# Nanobody substitutions against a cyanobacterial dehydratase

The target is a putative pterin-4-alpha-carbinolamine dehydratase from Cyanophyceae.

Target sequence: MSELLSEASIKEKISSLTDWDKIGTSLRRTKKLENFVEAIAFVNKLVEPAEVANHHPDISISYNKVTINLTTHDAGGLTQKDFDLAKVISQIE

Starting nanobody, numbered sequentially along the chain: EVQLVESGGGLVQTGDSLRLSCAASGSINDVLGMAWFRQAPGKQRELVARVLGEEPAGYADFAKVRFTISRDTAKQTVYLQMSSLRPEDTAVYYCAVFPNEELYWGQGTQVTVSS

The predicted pose of the binder on its target:
Amino acid sequence: MSELLSEASIKEKISSLTDWDKIGTSLRRTKKLENFVEAIAFVNKLVEPAEVANHHPDISISYNKVTINLTTHDAGGLTQKDFDLAKVISQIE
Amino acid sequence: EVQLVESGGGLVQTGDSLRLSCAASGSINDVLGMAWFRQAPGKQRELVARVLGEEPAGYADFAKVRFTISRDTAKQTVYLQMSSLRPEDTAVYYCAVFPNEELYWGQGTQVTVSS
């Protein structure tokens, strides 16, 4: 079972993540790509890490912008699973 | 850096069993999970099975009944026991770790199931 992180822990962990924001009970990142083809290519690179982590983000695509939201729904907020996957996603170009 | 070596593939007949192995080496202390993927000709790579932390093993629907993933933590090795093999299981099988800073795939191990 995944445990909700305290606000103090969230503040500490988010300070080491670039390009992610805390929005309510979620982590959000928006990445702008060159065009729609590159946006789809970027989204496809998220599949394997999400599958291995057994943790799947909400993803929206608006032309060349990809918005990624991470939360642990059954915990009602942010857990270590959200931060582990966010770190990996931050490394994907 | 984690290095992965897949082995155990081969040519078998429908109904046969095979056991695949993947040995991980290098900076393995941070590895939270290991998984098997497969890629058949002309298809996208797909998850077969995963082991992650203390969670129950996860399986793709096609693998739930016929395949078993297991992990030898002392050897940092993951295995895939495949039973009742079918021609549609023909693919190159790859292992993966999580987290992994570079998600690139090695040569894998070929499994070919004849009628």

All structures and outcomes here are model predictions, and none has been tested experimentally.

## Trial 1

Is binding to the target preserved, improved, or reduced following F98L and E101G?

Prediction: Improved. In the binder's CDR3, F98 lies against target V52, A53, D84, L85 and V88, whereas the smaller L98 keeps only V52 and A53. Binder E101 grazes target Q91, and G101 lightly reaches K87 and V88 as well. Less bulk may let the loop settle more comfortably, though neither substitution can be credited alone. Both are carried forward.

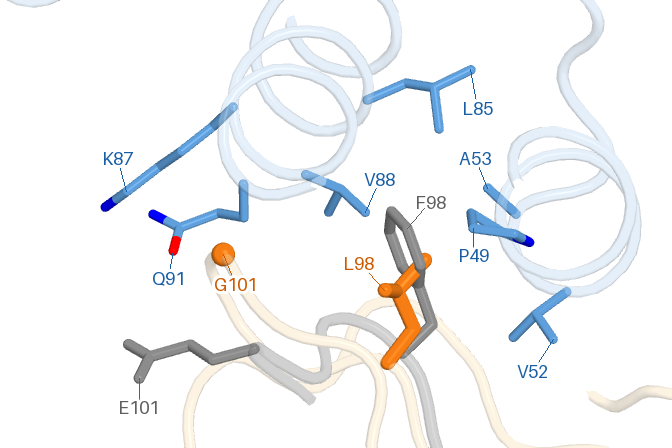
F98L and E101G near target V52, A53, V88 and Q91, with old side chains gray, new ones orange and target residues blue. Here and below, any dashes link polar atoms that lie close in one sampled model; the description keeps to bonds found in a majority of the models.

## Trial 2

In your view, is the L98F and L103M variant a gain or a loss for binding?

Prediction: Seemingly a loss. Binder F98 regains target D84, L85 and V88, while M103, also in CDR3, meets target E48, P49 and V52 just as leucine does. Binder R45 and E102 gain salt bridges to target E48 and K87, respectively, but binder F37 loses target E51. Broader contact need not mean a better fit, and both leucines stay.

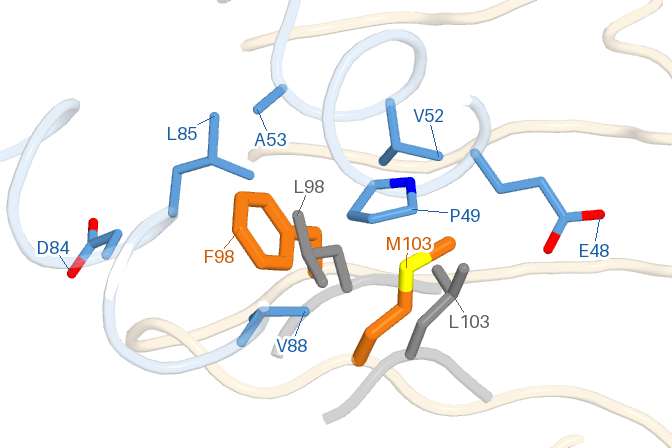
L98F and L103M beside target E48, P49, V52, D84 and V88.

## Trial 3

Say we engineer E102V into the binder. Gain, loss, or no real change in binding?

Prediction: No real change. Glutamate and valine at this CDR3 position both merely brush target V88 and Q91. So peripheral a side chain apparently has little to offer here, charged or not. The best design so far keeps E102.

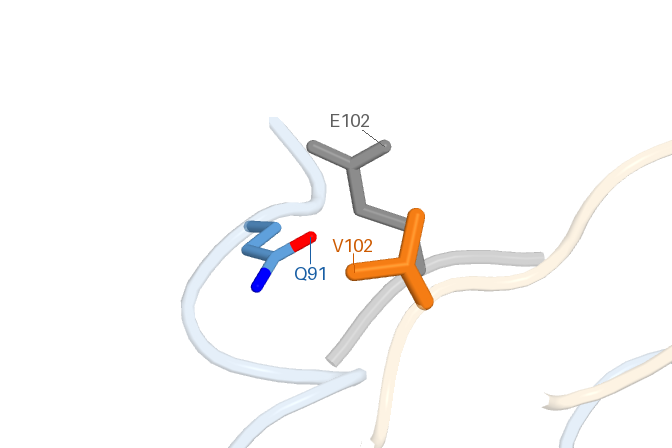
E102V near target Q91.

## Trial 4

After L103D, does the binder hold the target more or less avidly?

Prediction: Much less avidly, it seems. Binder L103 rests against target E48, P49 and V52, but with aspartate the model cannot place the binder reliably. A carboxylate is probably costly beside nonpolar proline and valine, and may also repel target E48. Leucine stays.

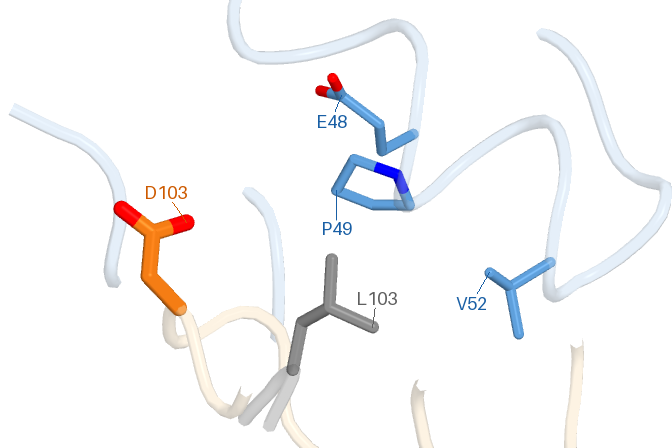
L103D overlaid on the earlier pose, with target E48, P49 and V52.

## Trial 5

Would the V31D variant bind the target more weakly than the best design so far, or more strongly?

Prediction: More strongly, most likely. Neither residue at this CDR1 position makes lasting contact with the target, so the effect appears indirect. Binder R45 gains a salt bridge to target E48, and binder N100 and G101 gain backbone hydrogen bonds to target K87 and V88, respectively. Meanwhile, binder L32, L52 and L103 lose their respective contacts with target D84, A53 and E48. V31D is carried forward.

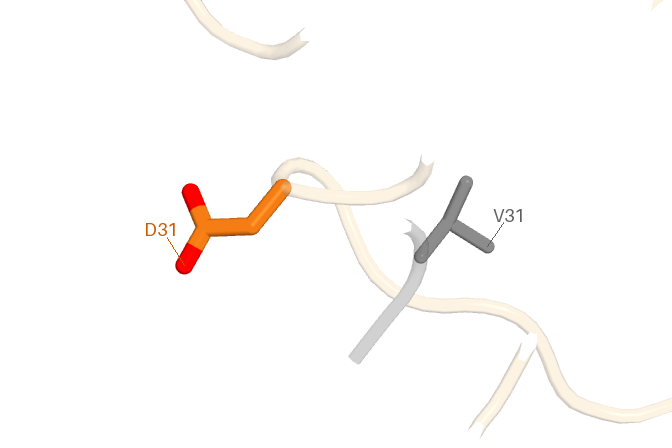
V31D with the old binder overlaid on the new pose and no target residue close enough to draw.

## Trial 6

Is binding preserved, improved, or reduced following G33E and G101Y?

Prediction: Greatly reduced. Binder G33, in CDR1, skims target V52, and binder G101 shares a backbone hydrogen bond with target V88. The variant has no dependable bound structure. Either glycine may occupy a spot too tight for a large side chain, and both are retained.

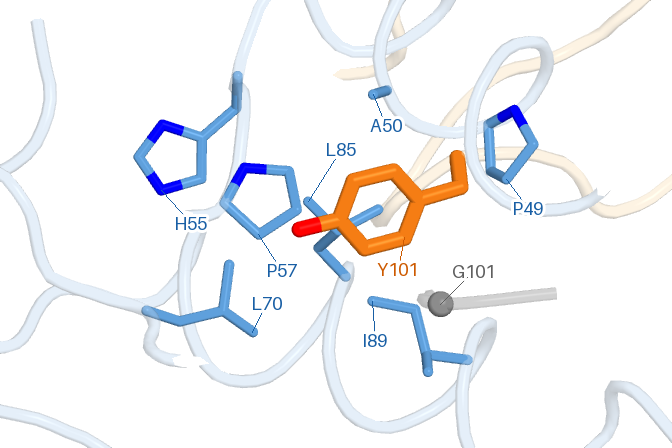
G101Y overlaid on the earlier pose, with target P49, L85 and I89.

## Trial 7

Do you judge the L98E and L103V variant a gain or a loss for binding?

Prediction: Seemingly a heavy loss. Binder L98 contacts target A53 and V88, and binder L103 contacts target P49. Once both change, the model finds no convincing arrangement. Glutamate would bring charge onto a nonpolar patch and valine would shorten the reach to P49, so either could be responsible. Neither is adopted.

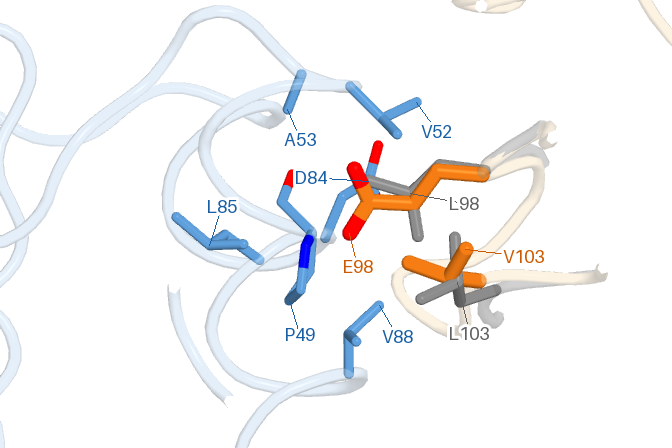
L98E and L103V overlaid on the earlier pose, with target P49, V52, A53 and V88.

## Trial 8

Say we introduce R50K and L98A. Gain, loss, or no real change in binding?

Prediction: A large loss. In CDR2, binder R50 forms a salt bridge and a backbone hydrogen bond with target E51, and both touches and hydrogen-bonds to target N54. Lysine keeps the salt bridge and the N54 bond but loses the rest. Binder A98 gives up target A53 and V88 and only grazes V52, while binder E55 loses its salt bridge to target K81. Arginine's branched tip and leucine's bulk may both matter, and both stay.

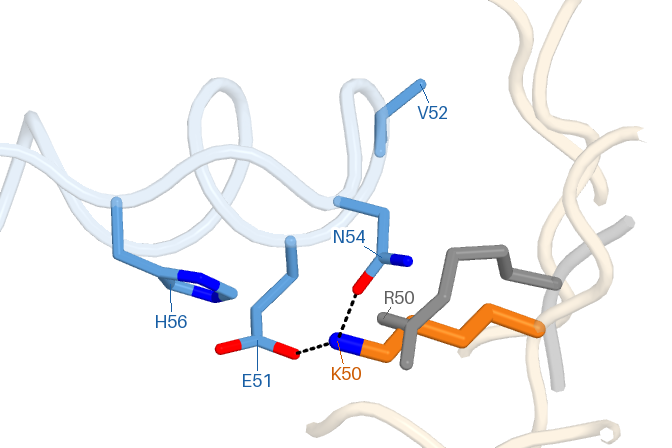
R50K beside target E51, V52 and N54.

## Trial 9

After G33D and L103F, is the target bound more or less avidly?

Prediction: Less avidly, it seems. Binder D33 loses glycine's faint contact with target V52, while binder F103 extends beyond target P49 to E48, V52 and V88. Binder L98 shifts from target A53 to P49, and both the binder R45 salt bridge and the binder G101 hydrogen bond disappear. Either new side chain may be displacing its neighbors, and the pair is discarded.

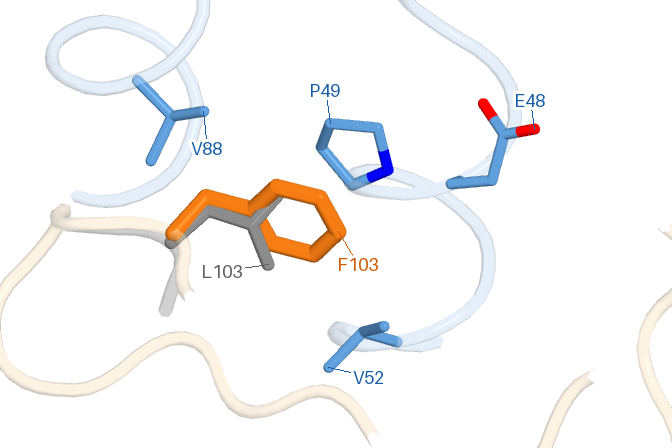
L103F against target E48, P49, V52 and V88.

## Trial 10

Would the R50G and L98I variant bind more weakly than the best design so far, or more strongly?

Prediction: Far more weakly, most likely. No trustworthy complex emerges. Glycine cannot supply binder R50's bonds to target E51 and N54, which is the likelier cause, although isoleucine's different branching might also fit poorly against target A53 and V88. Neither substitution is kept.

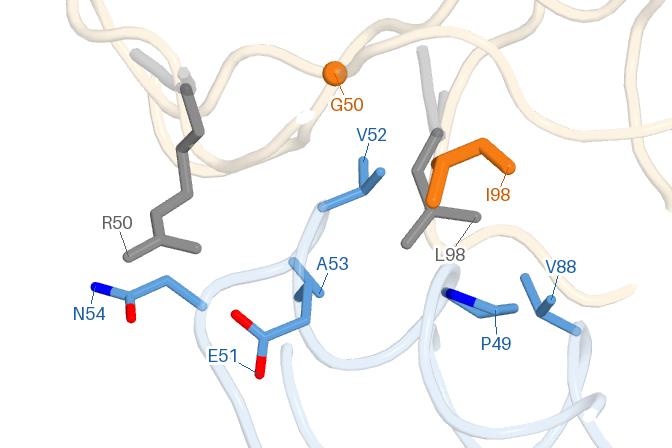
R50G and L98I near target E51, A53, N54 and V88.

## Trial 11

Is binding preserved, improved, or reduced following G33D and E55G?

Prediction: Reduced. In CDR2, binder E55 hydrogen-bonds to target N54 and forms a salt bridge with target K81, and glycine does neither. Binder D33 only brushes target V52 and A53. Binder R50 also loses its bond to the backbone of target E51. As in trial 9, binder L98 leaves target A53 and binder G101 loses its hydrogen bond, suggesting that the shared G33D contributes. Both substitutions are dropped.

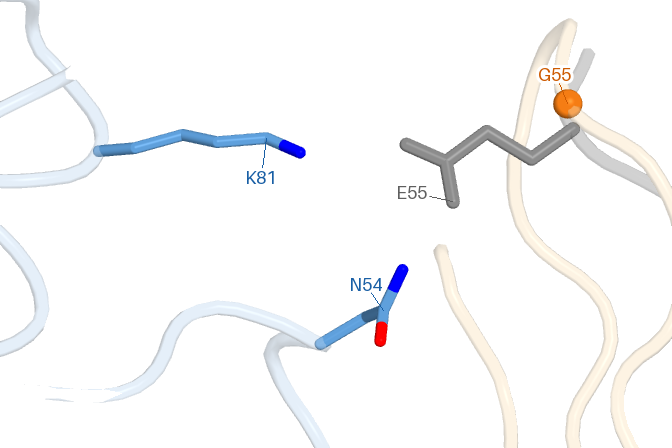
E55G near target N54 and K81.

## Trial 12

Would you call the G33V and E55Y variant a gain or a loss for binding?

Prediction: Seemingly a severe loss. The binder's position becomes uncertain. Tyrosine lacks the charge that pairs binder E55 with target K81, and valine adds bulk where binder G33 approaches target V52. Their effects cannot be separated, and the best design so far is unchanged.

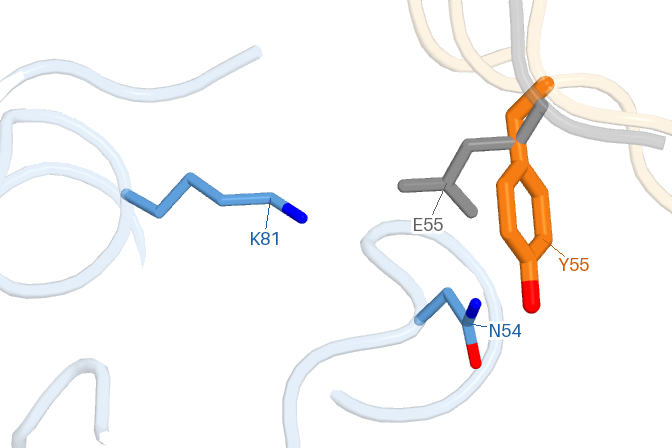
E55Y overlaid on the earlier pose, with target N54 and K81.

## Trial 13

Say we engineer G53R and N100L into the binder. Gain, loss, or no real change in binding?

Prediction: Gain. Binder position 53, in CDR2, has no persistent target contact as glycine or arginine. In CDR3, N100's backbone hydrogen bond to target K87 gives way to L100 lying against target D84. Binder L32, L98 and L103 pick up target D84, P49 and E48, respectively, while binder G101 loses its hydrogen bond and binder E102 its salt bridge to target K87. Closer leucine packing may outweigh those losses, but neither substitution is tested alone. Both are carried forward.

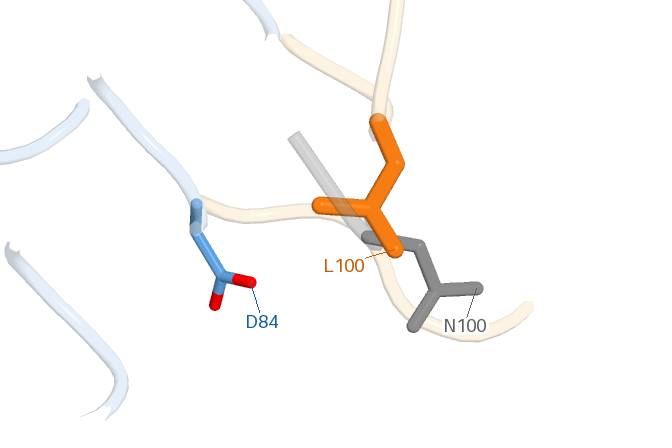
N100L beside target D84.

## Trial 14

After G58K and E102V, does the binder grip the target more or less avidly?

Prediction: Much less avidly, it seems. Binder G58, in CDR2, makes no regular target contact and binder E102 only skims target Q91, yet the variant cannot be placed with confidence. The contacts do not explain this. E102V is neutral in trial 3, which casts suspicion on G58K, though the surrounding design now differs. Neither is retained.

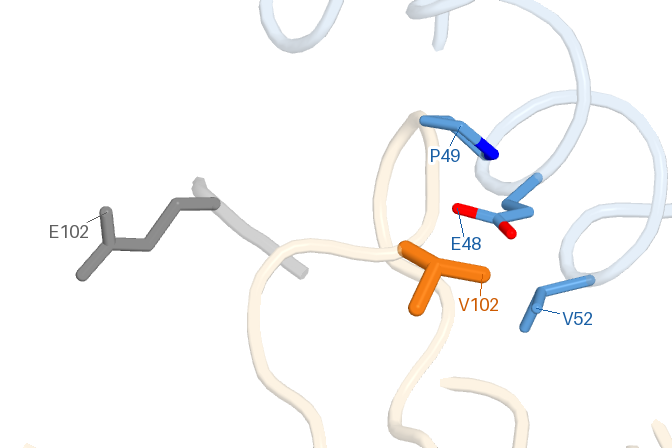
E102V overlaid on the earlier pose, with target E48, P49 and V52.

## Trial 15

Would the G33A and G58K variant bind more weakly than the best design so far, or more strongly?

Prediction: Far more weakly, most likely. Binder A33 makes firmer contact with target V52 than glycine does, binder K58 gains a salt bridge to target E51, and binder E102 regains target K87. However, binder L32, A35 and L98 lose target D84, V52 and P49, respectively. The new contacts may come at the expense of the overall fit, and G58K again accompanies a large drop. Both glycines stay.

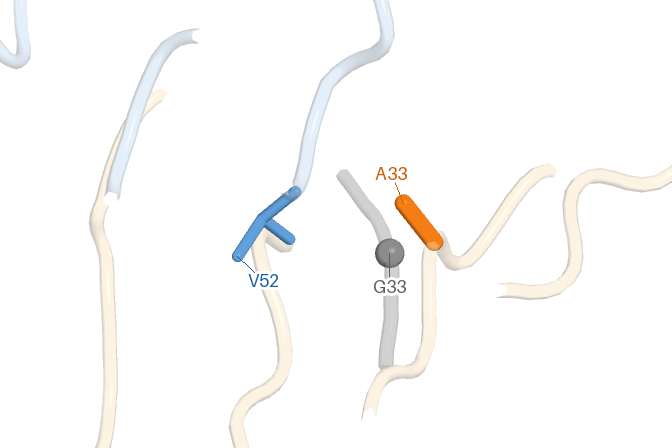
G33A against target V52.

## Trial 16

Is binding preserved, improved, or reduced following G33R and L52R?

Prediction: Sharply reduced. Binder L52, in CDR2, nestles against target A53 and N54, and binder G33 sits near target V52. With arginine at both positions, no reliable binding mode appears. Long, charged side chains plausibly crowd this small nonpolar area, and neither is adopted.

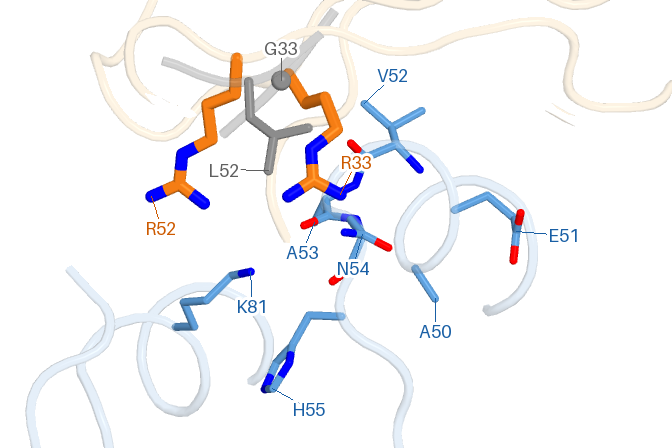
G33R and L52R overlaid on the earlier pose, with target V52, A53 and N54.

## Trial 17

In your view, is the L32F and L103P variant a gain or a loss for binding?

Prediction: Seemingly a major loss. Binder L32, in CDR1, leans on target D84, and binder L103 on target E48. The variant's placement is unresolved. Phenylalanine may be too bulky, or proline may distort the end of CDR3. Both leucines remain.

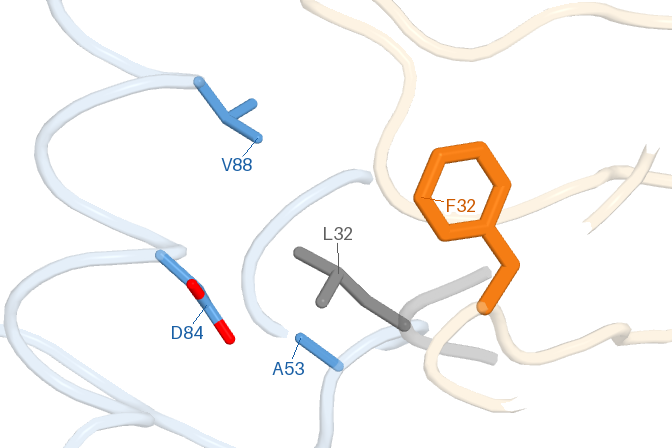
L32F overlaid on the earlier pose, with target A53, D84 and V88.

## Trial 18

Say we introduce L52Q and L98D. Gain, loss, or no real change in binding?

Prediction: A large loss. Binder L98 covers target P49, V52, A53 and V88, with binder L52 alongside at target A53 and N54. The variant yields no credible complex. Burying aspartate in that nonpolar patch is probably costly, echoing L98E, although the polar glutamine may share the blame. Both substitutions are discarded.

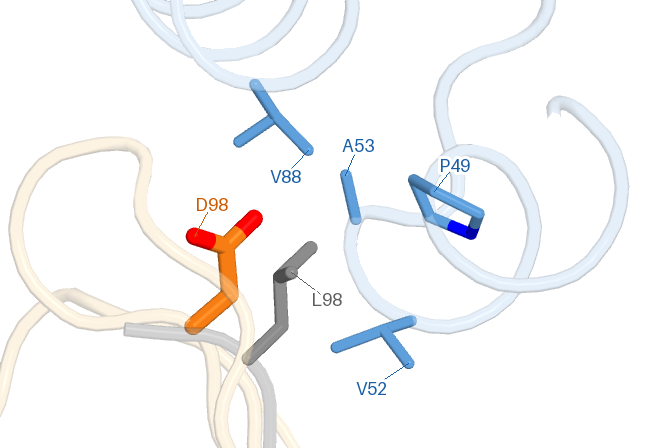
L98D near target P49, V52, A53 and V88.

## Trial 19

After R50L and L103W, is the target bound more or less avidly?

Prediction: Much less avidly, it seems. The model settles on no clear binding position. Leucine cannot reproduce binder R50's polar bonds to target E51 and N54, and tryptophan may overfill binder L103's space beside target E48. Neither is kept.

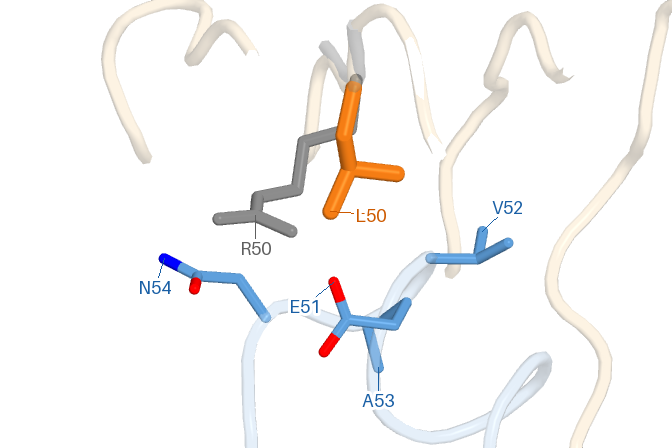
R50L overlaid on the earlier pose, with target E51, V52, A53 and N54.

## The resulting design

The best design overall comes from trial 13 and carries V31D, G53R, F98L, N100L and E101G. It is predicted to bind far better than the starting nanobody, with moderate confidence in the modelled interface.

Final sequence: EVQLVESGGGLVQTGDSLRLSCAASGSINDDLGMAWFRQAPGKQRELVARVLREEPAGYADFAKVRFTISRDTAKQTVYLQMSSLRPEDTAVYYCAVLPLGELYWGQGTQVTVSS

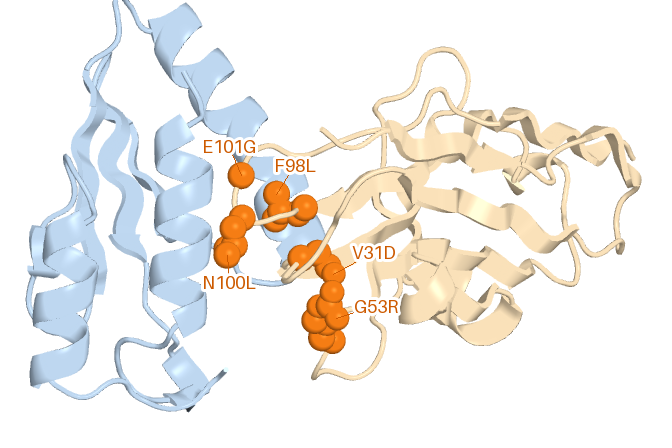
The final complex, with the target pale blue, the binder pale orange and side chains that differ from the start as orange spheres.

## What this target wants from a binder

The predictions favor compact nonpolar side chains over the helical patch of target P49, V52, A53 and V88. Binder L98 covers its center, supported by A35 and F37 at target V52 and L52 at target A53. Nearby, binder L32 and L100 rest against target D84, and binder L103 and W105 against target E48.

Around this patch, they favor matched polar partners: binder R50 for target E51 and N54, binder E55 for target N54 and K81, and framework R45 for target E48. Away from direct contact, aspartate is favored over valine at binder position 31.

The predictions argue against acidic residues at binder positions 98 and 103, replacing R50 or E55, and adding side chains at G33, G58 or G101. Among these, only L103D is tested alone, so the other cautions are less certain. Extra aromatic contact or an added salt bridge is no guarantee of better predicted binding.